Researcher: The target is branched-chain amino acid aminotransferase from Bacillaceae.

Target sequence: MDFQEAYVERCDKETENVLAVEEASFLNNKISYFKEHKNEYMYIELDAFEAVKIDGLTLEMDDVFGTYSVMAGLKLQKKWEAAIKNFLDENLSGEGPKYSMLFNQQDGLWDLNFTLNYLTSFEENESISKAVQIIIDFLATLNNHIK

Starting nanobody, numbered sequentially along the chain: QVQLVESGGGPVEAGGSLRLSCAASGRTSSLHRMAWFRQAPGKEREFLSVLNWRFGTTSIADSVKGRFTMSRDPAKITVYLQMNGLKPEDTAVYYCAARGRGGRRKLRDPEEYDDWGQGTQVTVSS

Predicted structure:
């Protein structure tokens, strides 16, 4: 789980201003960082994201539900909508909202949002870097399912 | 530091077409987003389109959707703006801009772009 090449950007949720561009080692912090900084979101880029067809990864705390939100632009054709939804329905389990996805016709990407806490492999005490690896593995499984 | 050079501007009659080019050079390994803006006399710079270099996907402003198309040639590290159905209102200096890594935040804001070309003049006569 060493993402030394990662681009890590902390931003204010309301203004979208960049608060800091962090060293990749910032991902060694616990995911609970976001519970202590509810006004922030984090944007991450990694070379590994190309293989799972996302443009980048945004992480933040969902203040309403007390869960962590994962957002990404997913490069899959619109025709796969039902297959993607079926996969998400089967692989996310929880009491609150599990995911949302809308096809953005302007850039040809799915605006994907899902609840990290509803992945069975996720544990609250994990580092951000471990959470990112869990997300990569989840998306790799999705892409293998769809081709 | 990425250097950007626009070309392909000039005079054109209303209804005509032009294809603008923007060649990138220098530290292009960190290139992530390239965009087209324009600035008409007495107006602020207007966002036209942005390209995600990694995926080759583009986003285009509603004001020119259906008439303008952005594309790239990765071998030449060049982006293009194909402009069809040109109108006198399209008369402006057209600028290419580049930004390094970052999310989709404020992609329409000129201040988000670190590197700019010198611009190329497009003049559409009626």
């Amino acid at each position: 789980m060493d993402f030394q090449e990662a681009y890590v950007e902390r931003c204010d949720k309301e203004t979208e201003n960049v608060l800091a561009v962090e060293e990749a080692s910032f991902l060694n912090n616990k995911i609970s960082y976001f519970k202590e900084h509810k006004n922030e979101y984090m944007y991450i880029e990694l070379d590994a994201f190309e293989a799972v067809k996302i443009d980048g990864l945004t992480l933040e705390m969902d203040d309403v539900f007390g869960t962590y939100s994962v957002m990404a632009g997913l490069k899959l054709q619109k025709k796969w909508e039902a297959a993607i939804k079926n996969f998400l329905d089967e692989n996310l389990s929880g009491e609150g909202p599990k995911y949302s996805m809308l096809f953005n016709q302007q850039d040809g990407l799915w605006d994907l949002n899902f609840t990290l806490n509803y992945l069975t492999s996720f544990e609250e005490n994990e580092s951000i870097s471990k959470a990112v690896q869990i997300i990569i593995d989840f998306l790799a499984t999705l892409n293998n399912h769809i081709k | 530091q990425v250097q950007l050079v626009e070309s392909g501007g000039g005079p054109v009659e209303a209804g005509g077409s032009l294809r603008l080019s923007c060649a990138a050079s220098g530290r292009t390994s960190s290139l992530h987003r390239m965009a087209w803006f324009r600035q008409a006399p007495g107006k602020e710079r207007e966002f036209l389109s942005v390209l995600n270099w990694r995926f080759g996907t583009t986003s285009i402003a509603d004001s020119v959707k259906g008439r303008f198309t952005m594309s790239r040639d990765p071998a030449k590290i060049t982006v293009y703006l194909q402009m069809n159905g040109l109108k006198p209102e399209d008369t402006a200096v057209y600028y290419c801009a580049a930004r390094g890594r970052g999310g989709r935040r404020k992609l329409r804001d000129p201040e988000e772009y670190d590197d700019w070309g010198q611009g190329t003049q497009v003049t559409v006569s009626s």

Modeller: All structures and binding effects here are computed predictions rather than laboratory measurements.

Researcher: The first design edits the binder's CDR3 with p.Arg101Ala, p.Gly102Asp and p.Gly103Gln. Arg101 contacts target Tyr7 and forms a salt bridge with target Glu45, while both glycines graze the surface. What happens?

Modeller: The combination is predicted to destabilize the complex severely, leaving no reliable pose. Removing a positive charge and adding a negative one near target Glu9 and Glu45 may be responsible, as may lost glycine flexibility.

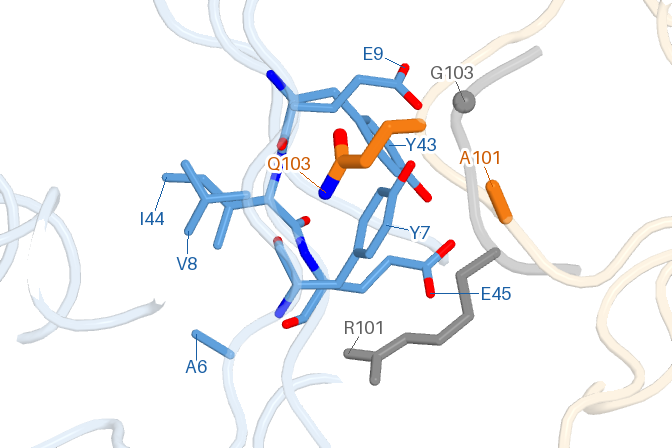
Binder edits p.Arg101Ala and p.Gly103Gln near target Tyr7, Glu9 and Glu45, with old side chains gray, new ones orange and target residues blue. Each close-up shows one of several predicted models, with close polar atoms joined by dashes; only those that persist from model to model count as bonds in the text.

Researcher: What about p.Phe55Thr, p.Ser59Leu and p.Gly103Ser? Phe55, in CDR2, rests against target Lys53, Ile54, Asp55 and Lys75. The other two make only glancing contact.

Modeller: That comes out far behind in the prediction, with no dependable placement. Threonine may be too small to replace the ring, though the three edits cannot be separated.

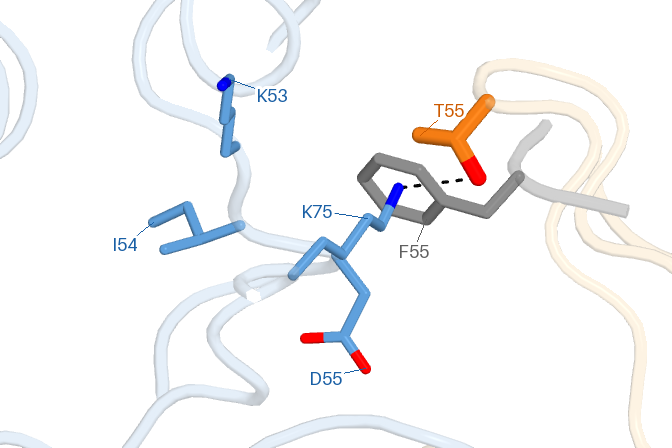
Binder edit p.Phe55Thr beside target Lys53, Ile54, Asp55 and Lys75.

Researcher: And p.Thr58Arg alone? This CDR2 threonine just brushes target Gln106 and Asp107.

Modeller: It is predicted to weaken binding greatly, and the pose becomes uncertain. The threonine's sparse contacts do not explain so large an effect.

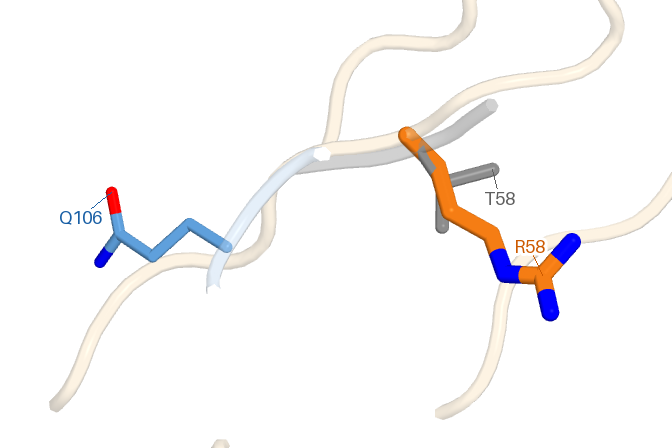
Binder edit p.Thr58Arg near target Gln106.

Researcher: Suppose p.Phe55Ser alone replaces the ring lying against target Ile54 and its neighbours.

Modeller: That is predicted to be damaging, and no convincing pose emerges. Serine probably offers too little surface to replace the ring's packing.

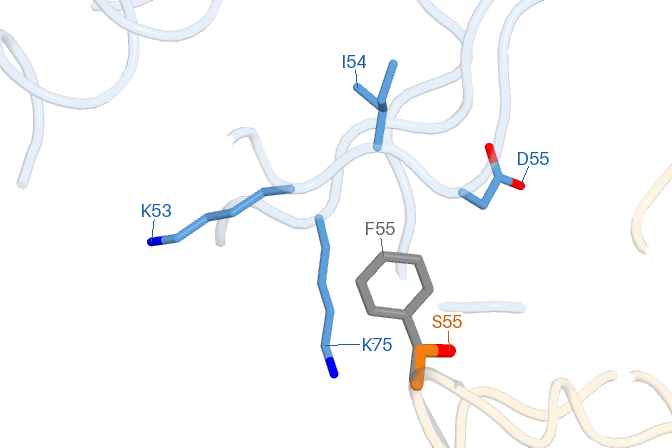
Binder edit p.Phe55Ser beside target Ile54, Asp55 and Lys75.

Researcher: How do p.Phe55Glu, p.Thr57Ser and p.Gly103Thr fare? Besides the same ring, they replace Thr57, which skims target Lys75 and Asp107, and the glycine near target Glu9.

Modeller: The design is predicted to bind much more weakly, without a settled pose. One plausible contributor is glutamate bringing negative charge close to target Asp55.

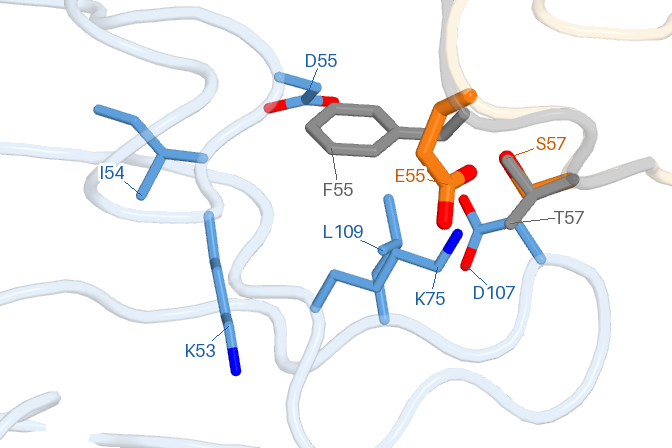
Binder edits p.Phe55Glu and p.Thr57Ser near target Asp55, Lys75 and Asp107.

Researcher: Take p.His32Lys, p.Gly100Ala and p.Arg101His. His32, in CDR1, hardly reaches target Glu45, Gly100 has no lasting contact, and Arg101 holds target Tyr7 and Glu45.

Modeller: Together they are predicted to stabilize the complex, so this becomes the parent sequence. Lys32 packs against target Tyr7 and pairs with Glu45, apparently inheriting the arginine's role. His101 meets target Val18, and Ala100 grazes Tyr7.

Elsewhere, binder Arg33 gains bonds to target Tyr43 and Glu45, and binder Asn52 to the backbone of target Asp55. Binder Phe55 leaves target Lys53, Ile54 and Lys75 for Glu45, Phe49 and Glu50. The benefit may lie in this broader rearrangement.

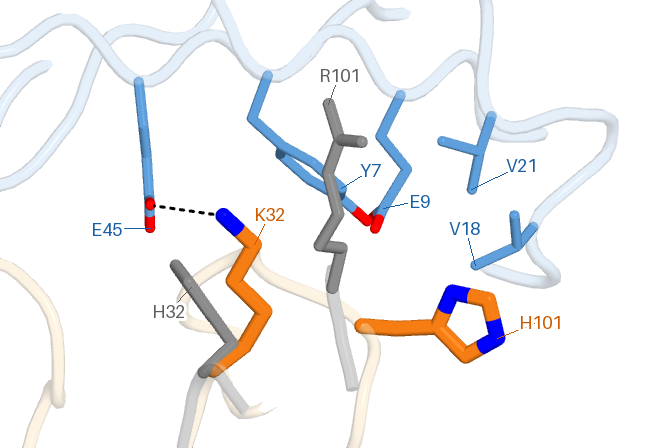
Binder edits p.Arg101His and p.His32Lys near target Tyr7, Val18 and Glu45.

Researcher: With Phe55 now against target Glu45, Phe49, Glu50 and Asp55, what does p.Phe55Leu do?

Modeller: It is predicted to be very damaging, with no trustworthy pose. Leucine is still hydrophobic, which suggests that the ring's size or flat shape matters.

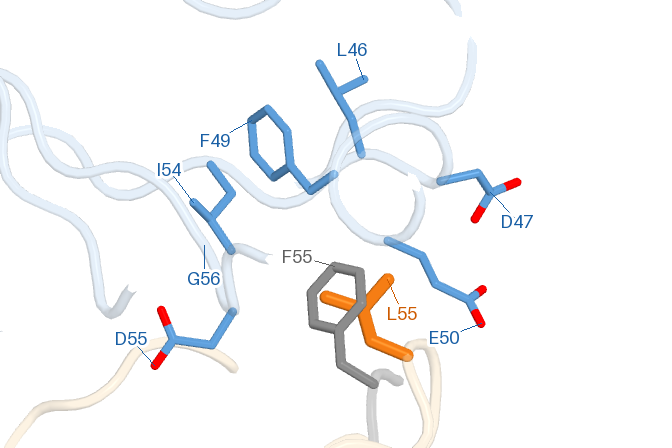
Binder edit p.Phe55Leu beside target Phe49, Glu50 and Asp55.

Researcher: Consider p.Asn52His, p.His101Asp and p.Arg104Gly. Asn52 bonds to target Asp55's backbone, His101 touches target Val18, and Arg104 forms salt bridges with target Asp107 and Asp111.

Modeller: They are predicted to weaken binding sharply, and the binder cannot be placed reliably. Losing arginine while gaining aspartate probably suits this acidic surface poorly.

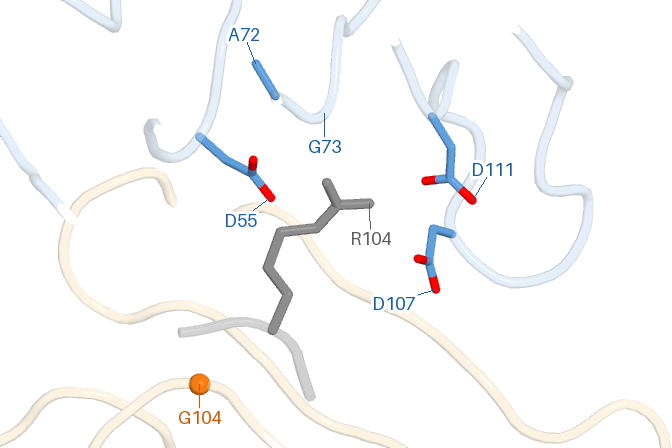
Binder edit p.Arg104Gly near target Asp55, Asp107 and Asp111.

Researcher: What of p.Lys32Arg, p.His101Tyr and p.Arg105Lys? Lys32 engages target Tyr7 and Glu45, His101 lies on target Val18, and Arg105 pairs with target Glu16.

Modeller: These are predicted to be tolerated, with little net change, and the parent sequence stays. Arg32 keeps target Tyr7 but loses the salt bridge, Tyr101 reaches target Val21 as well as Val18, and Lys105 retains target Glu16. Binder Gly103 gains a backbone hydrogen bond while a few CDR2 contacts disappear, so gains and losses may cancel.

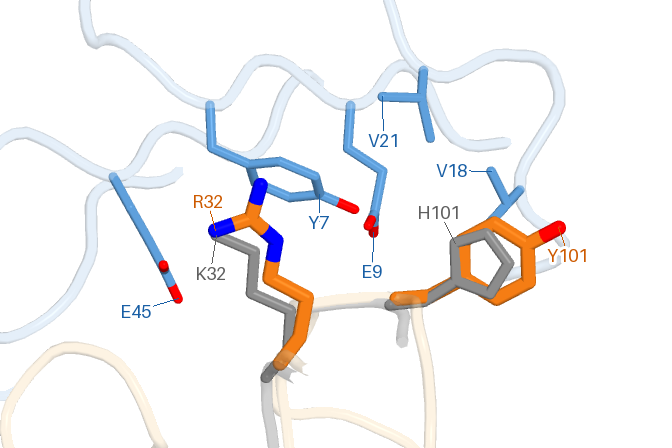
Binder edits p.His101Tyr and p.Lys32Arg near target Tyr7, Val18, Val21 and Glu45.

Researcher: How about p.Arg54Tyr, p.His101Leu and p.Gly103Trp? Arg54, in CDR2, forms salt bridges with target Glu5, Glu45 and Asp47. His101 touches target Val18, and Gly103 skims target Glu9 and Tyr43.

Modeller: The design falls far behind in the prediction and has no clear pose. Tyrosine cannot supply those salt bridges, and tryptophan may crowd the loop; either could contribute.

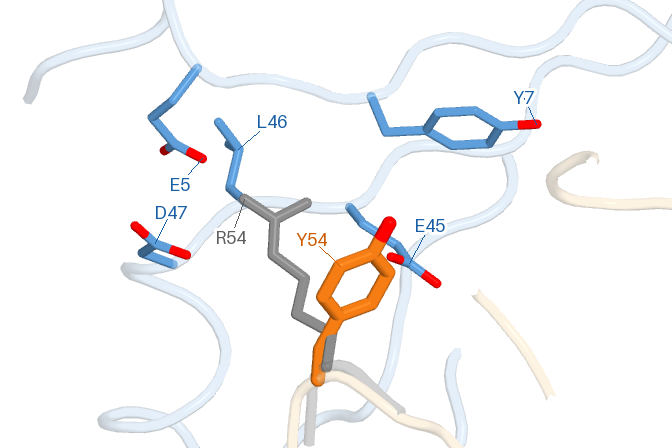
Binder edit p.Arg54Tyr among target Glu5, Glu45 and Asp47.

Researcher: And p.Arg54Lys alone, at that same cluster of target acids?

Modeller: It is predicted to bind more tightly and is carried forward. Lys54 keeps the salt bridges to target Glu5 and Asp47, gives up the one to Glu45, and packs along Glu45, Leu46 and Asp47. Binder Gly102 gains a backbone hydrogen bond to target Tyr43, while binder Phe55 loses target Glu50. The slimmer side chain may fit better while preserving the charge.

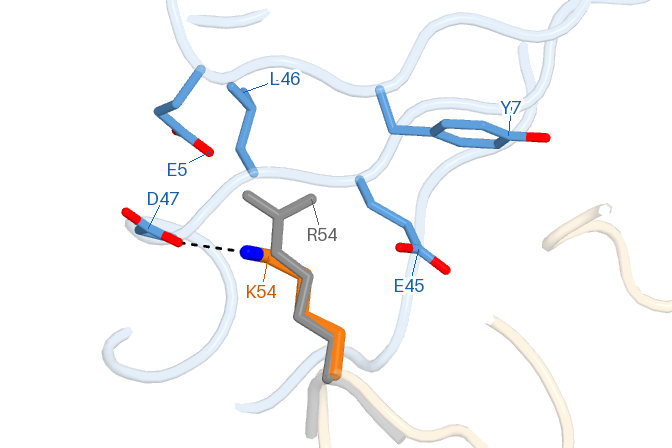
Binder edit p.Arg54Lys beside target Glu5, Leu46 and Asp47.

Researcher: In this parent sequence, Phe55 packs against target Glu45, Phe49 and Asp55. What does p.Phe55Tyr do?

Modeller: It is predicted to destabilize the complex greatly, leaving the pose unresolved. The ring is retained, and the contacts do not reveal why an added hydroxyl costs so much.

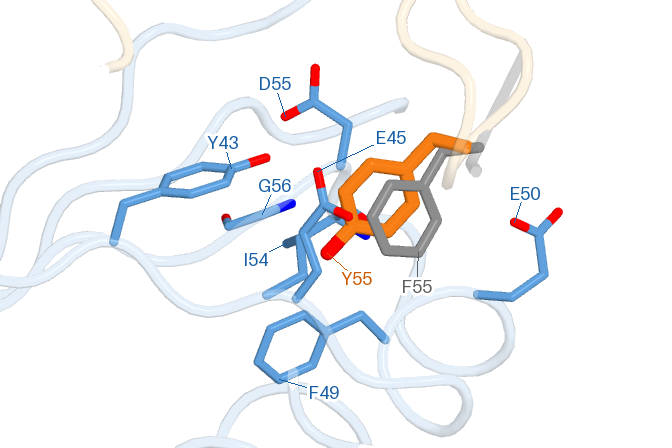
Binder edit p.Phe55Tyr near target Glu45, Phe49 and Asp55.

Researcher: Next come p.Lys32Phe, p.Thr57Tyr and p.Lys106Glu. Lys32 pairs with target Glu45, Thr57 hydrogen-bonds to target Asp55 and touches Lys75, and Lys106 bonds to target Thr15's backbone.

Modeller: They are predicted to be highly damaging, with no credible pose. Removing two lysines and adding glutamate probably worsens the charge match, although the bulk at 57 could also matter.

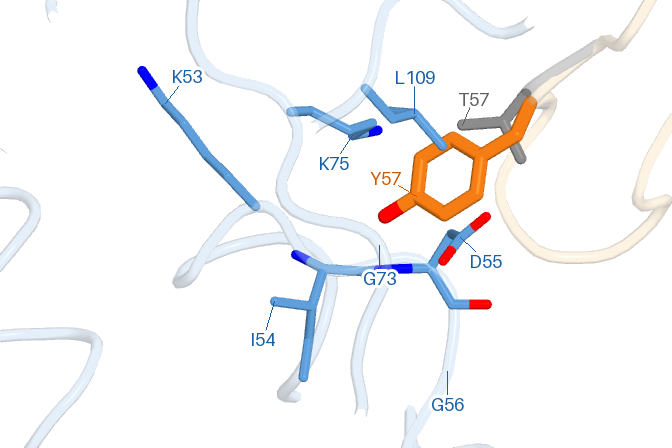
Binder edit p.Thr57Tyr near target Asp55 and Lys75.

Researcher: What if p.Phe55Tyr comes with p.Thr57Asp and p.Ala100Leu? Phe55 and Thr57 both contact target Asp55, and Ala100 brushes target Tyr7.

Modeller: This is predicted to weaken binding, though a pose is retained. Tyr55 packs on the same patch and adds a hydrogen bond to target Leu46's backbone, while Leu100 still only grazes Tyr7. Asp57 forms a salt bridge with target Lys75 but loses the bond to Asp55, and repulsion between the aspartates may outweigh the gains.

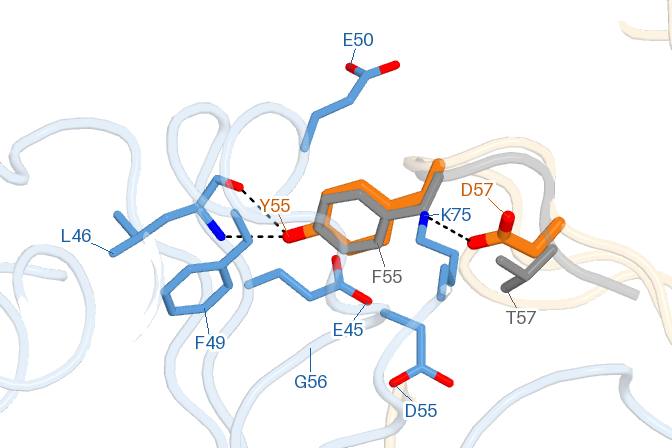
Binder edits p.Phe55Tyr and p.Thr57Asp near target Leu46, Asp55 and Lys75.

Researcher: And p.Gly103Phe alone? The glycine's backbone now hydrogen-bonds to target Glu9.

Modeller: The prediction puts it far behind, without a reliable pose. The loop may need glycine's flexibility or small size to lie against that target strand.

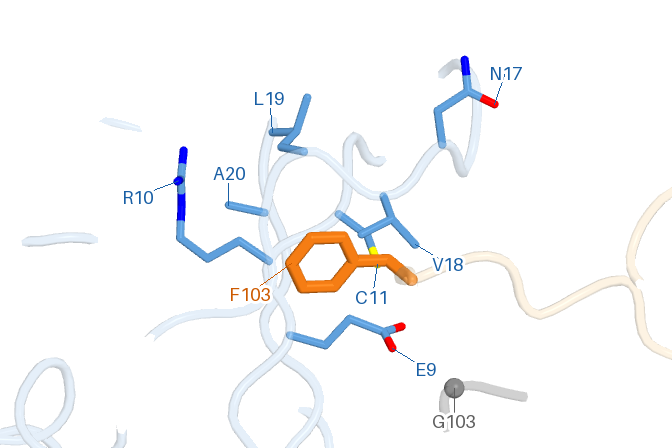
Binder edit p.Gly103Phe near target Glu9, Asn17 and Val18.

Researcher: What about p.Phe55Tyr with p.Thr58Tyr and p.Arg105Ala? Phe55 rests on target Glu45, Phe49 and Asp55, Thr58 skims target Gln106 and Asp107, and Arg105 packs against target Glu16 and bonds to its backbone.

Modeller: The combination is predicted to be advantageous and becomes the parent sequence. Tyr55 keeps the packing and bonds to target Leu46's backbone. Tyr58 makes only light contact, Ala105 still touches target Glu16, and binder Lys106 gains a hydrogen bond to target Asn17. Since p.Phe55Tyr alone is predicted to be very damaging, its effect seems to depend on the accompanying edits, in a way the contacts do not explain.

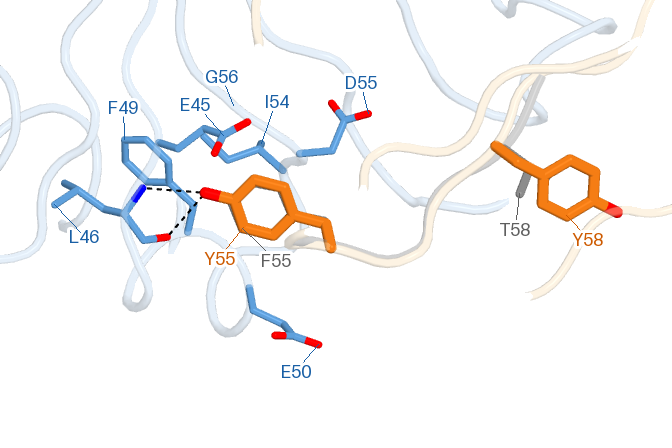
Binder edits p.Phe55Tyr and p.Thr58Tyr, with target Glu45, Leu46, Phe49 and Asp55.

Researcher: Which design is best overall?

Modeller: That last one, which has a confidently modelled interface and is predicted to bind far more tightly than the start. It carries p.His32Lys, p.Arg54Lys, p.Phe55Tyr, p.Thr58Tyr, p.Gly100Ala, p.Arg101His and p.Arg105Ala.

Final sequence: QVQLVESGGGPVEAGGSLRLSCAASGRTSSLKRMAWFRQAPGKEREFLSVLNWKYGTYSIADSVKGRFTMSRDPAKITVYLQMNGLKPEDTAVYYCAARAHGGRAKLRDPEEYDDWGQGTQVTVSS

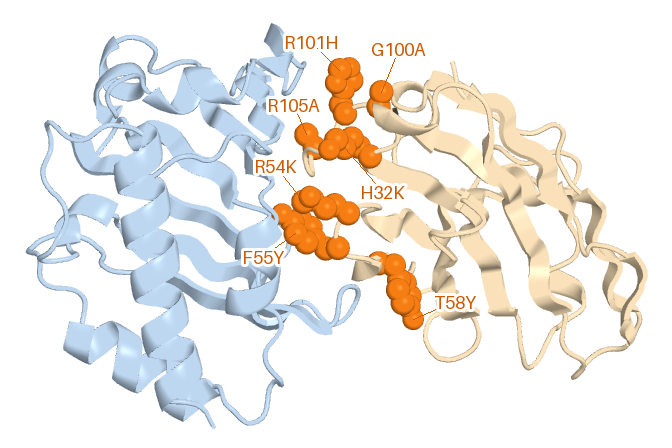
The whole final complex, with the target pale blue, the binder pale orange and side chains that differ from the start as orange spheres.

Researcher: What does this target want from a binder?

Modeller: The predictions favor well-placed positive charges against its acidic surface: binder Lys32 at target Glu45, binder Lys54 at target Glu5 and Asp47, and binder Arg104 at target Asp55. Charge alone is insufficient, since arginine at binder position 58 fares badly and the one at 105 can be replaced.

They also favor an aromatic ring at binder position 55 against target Phe49, with tyrosine preferred only in the final combination. Histidine at 101, or possibly tyrosine, suits target Val18. Glycines at 102 and 103 let the binder's backbone bond to target Tyr7, Glu9 and Tyr43. Binder Asn52 and Thr57 supply polar contacts to target Asp55, while framework Ile60, Asp62 and Lys65 engage target Gln105 and Gln106.

The predictions argue against nonaromatic residues at binder position 55, bulk at 103 and added acidic side chains, although those acids appear only alongside other edits.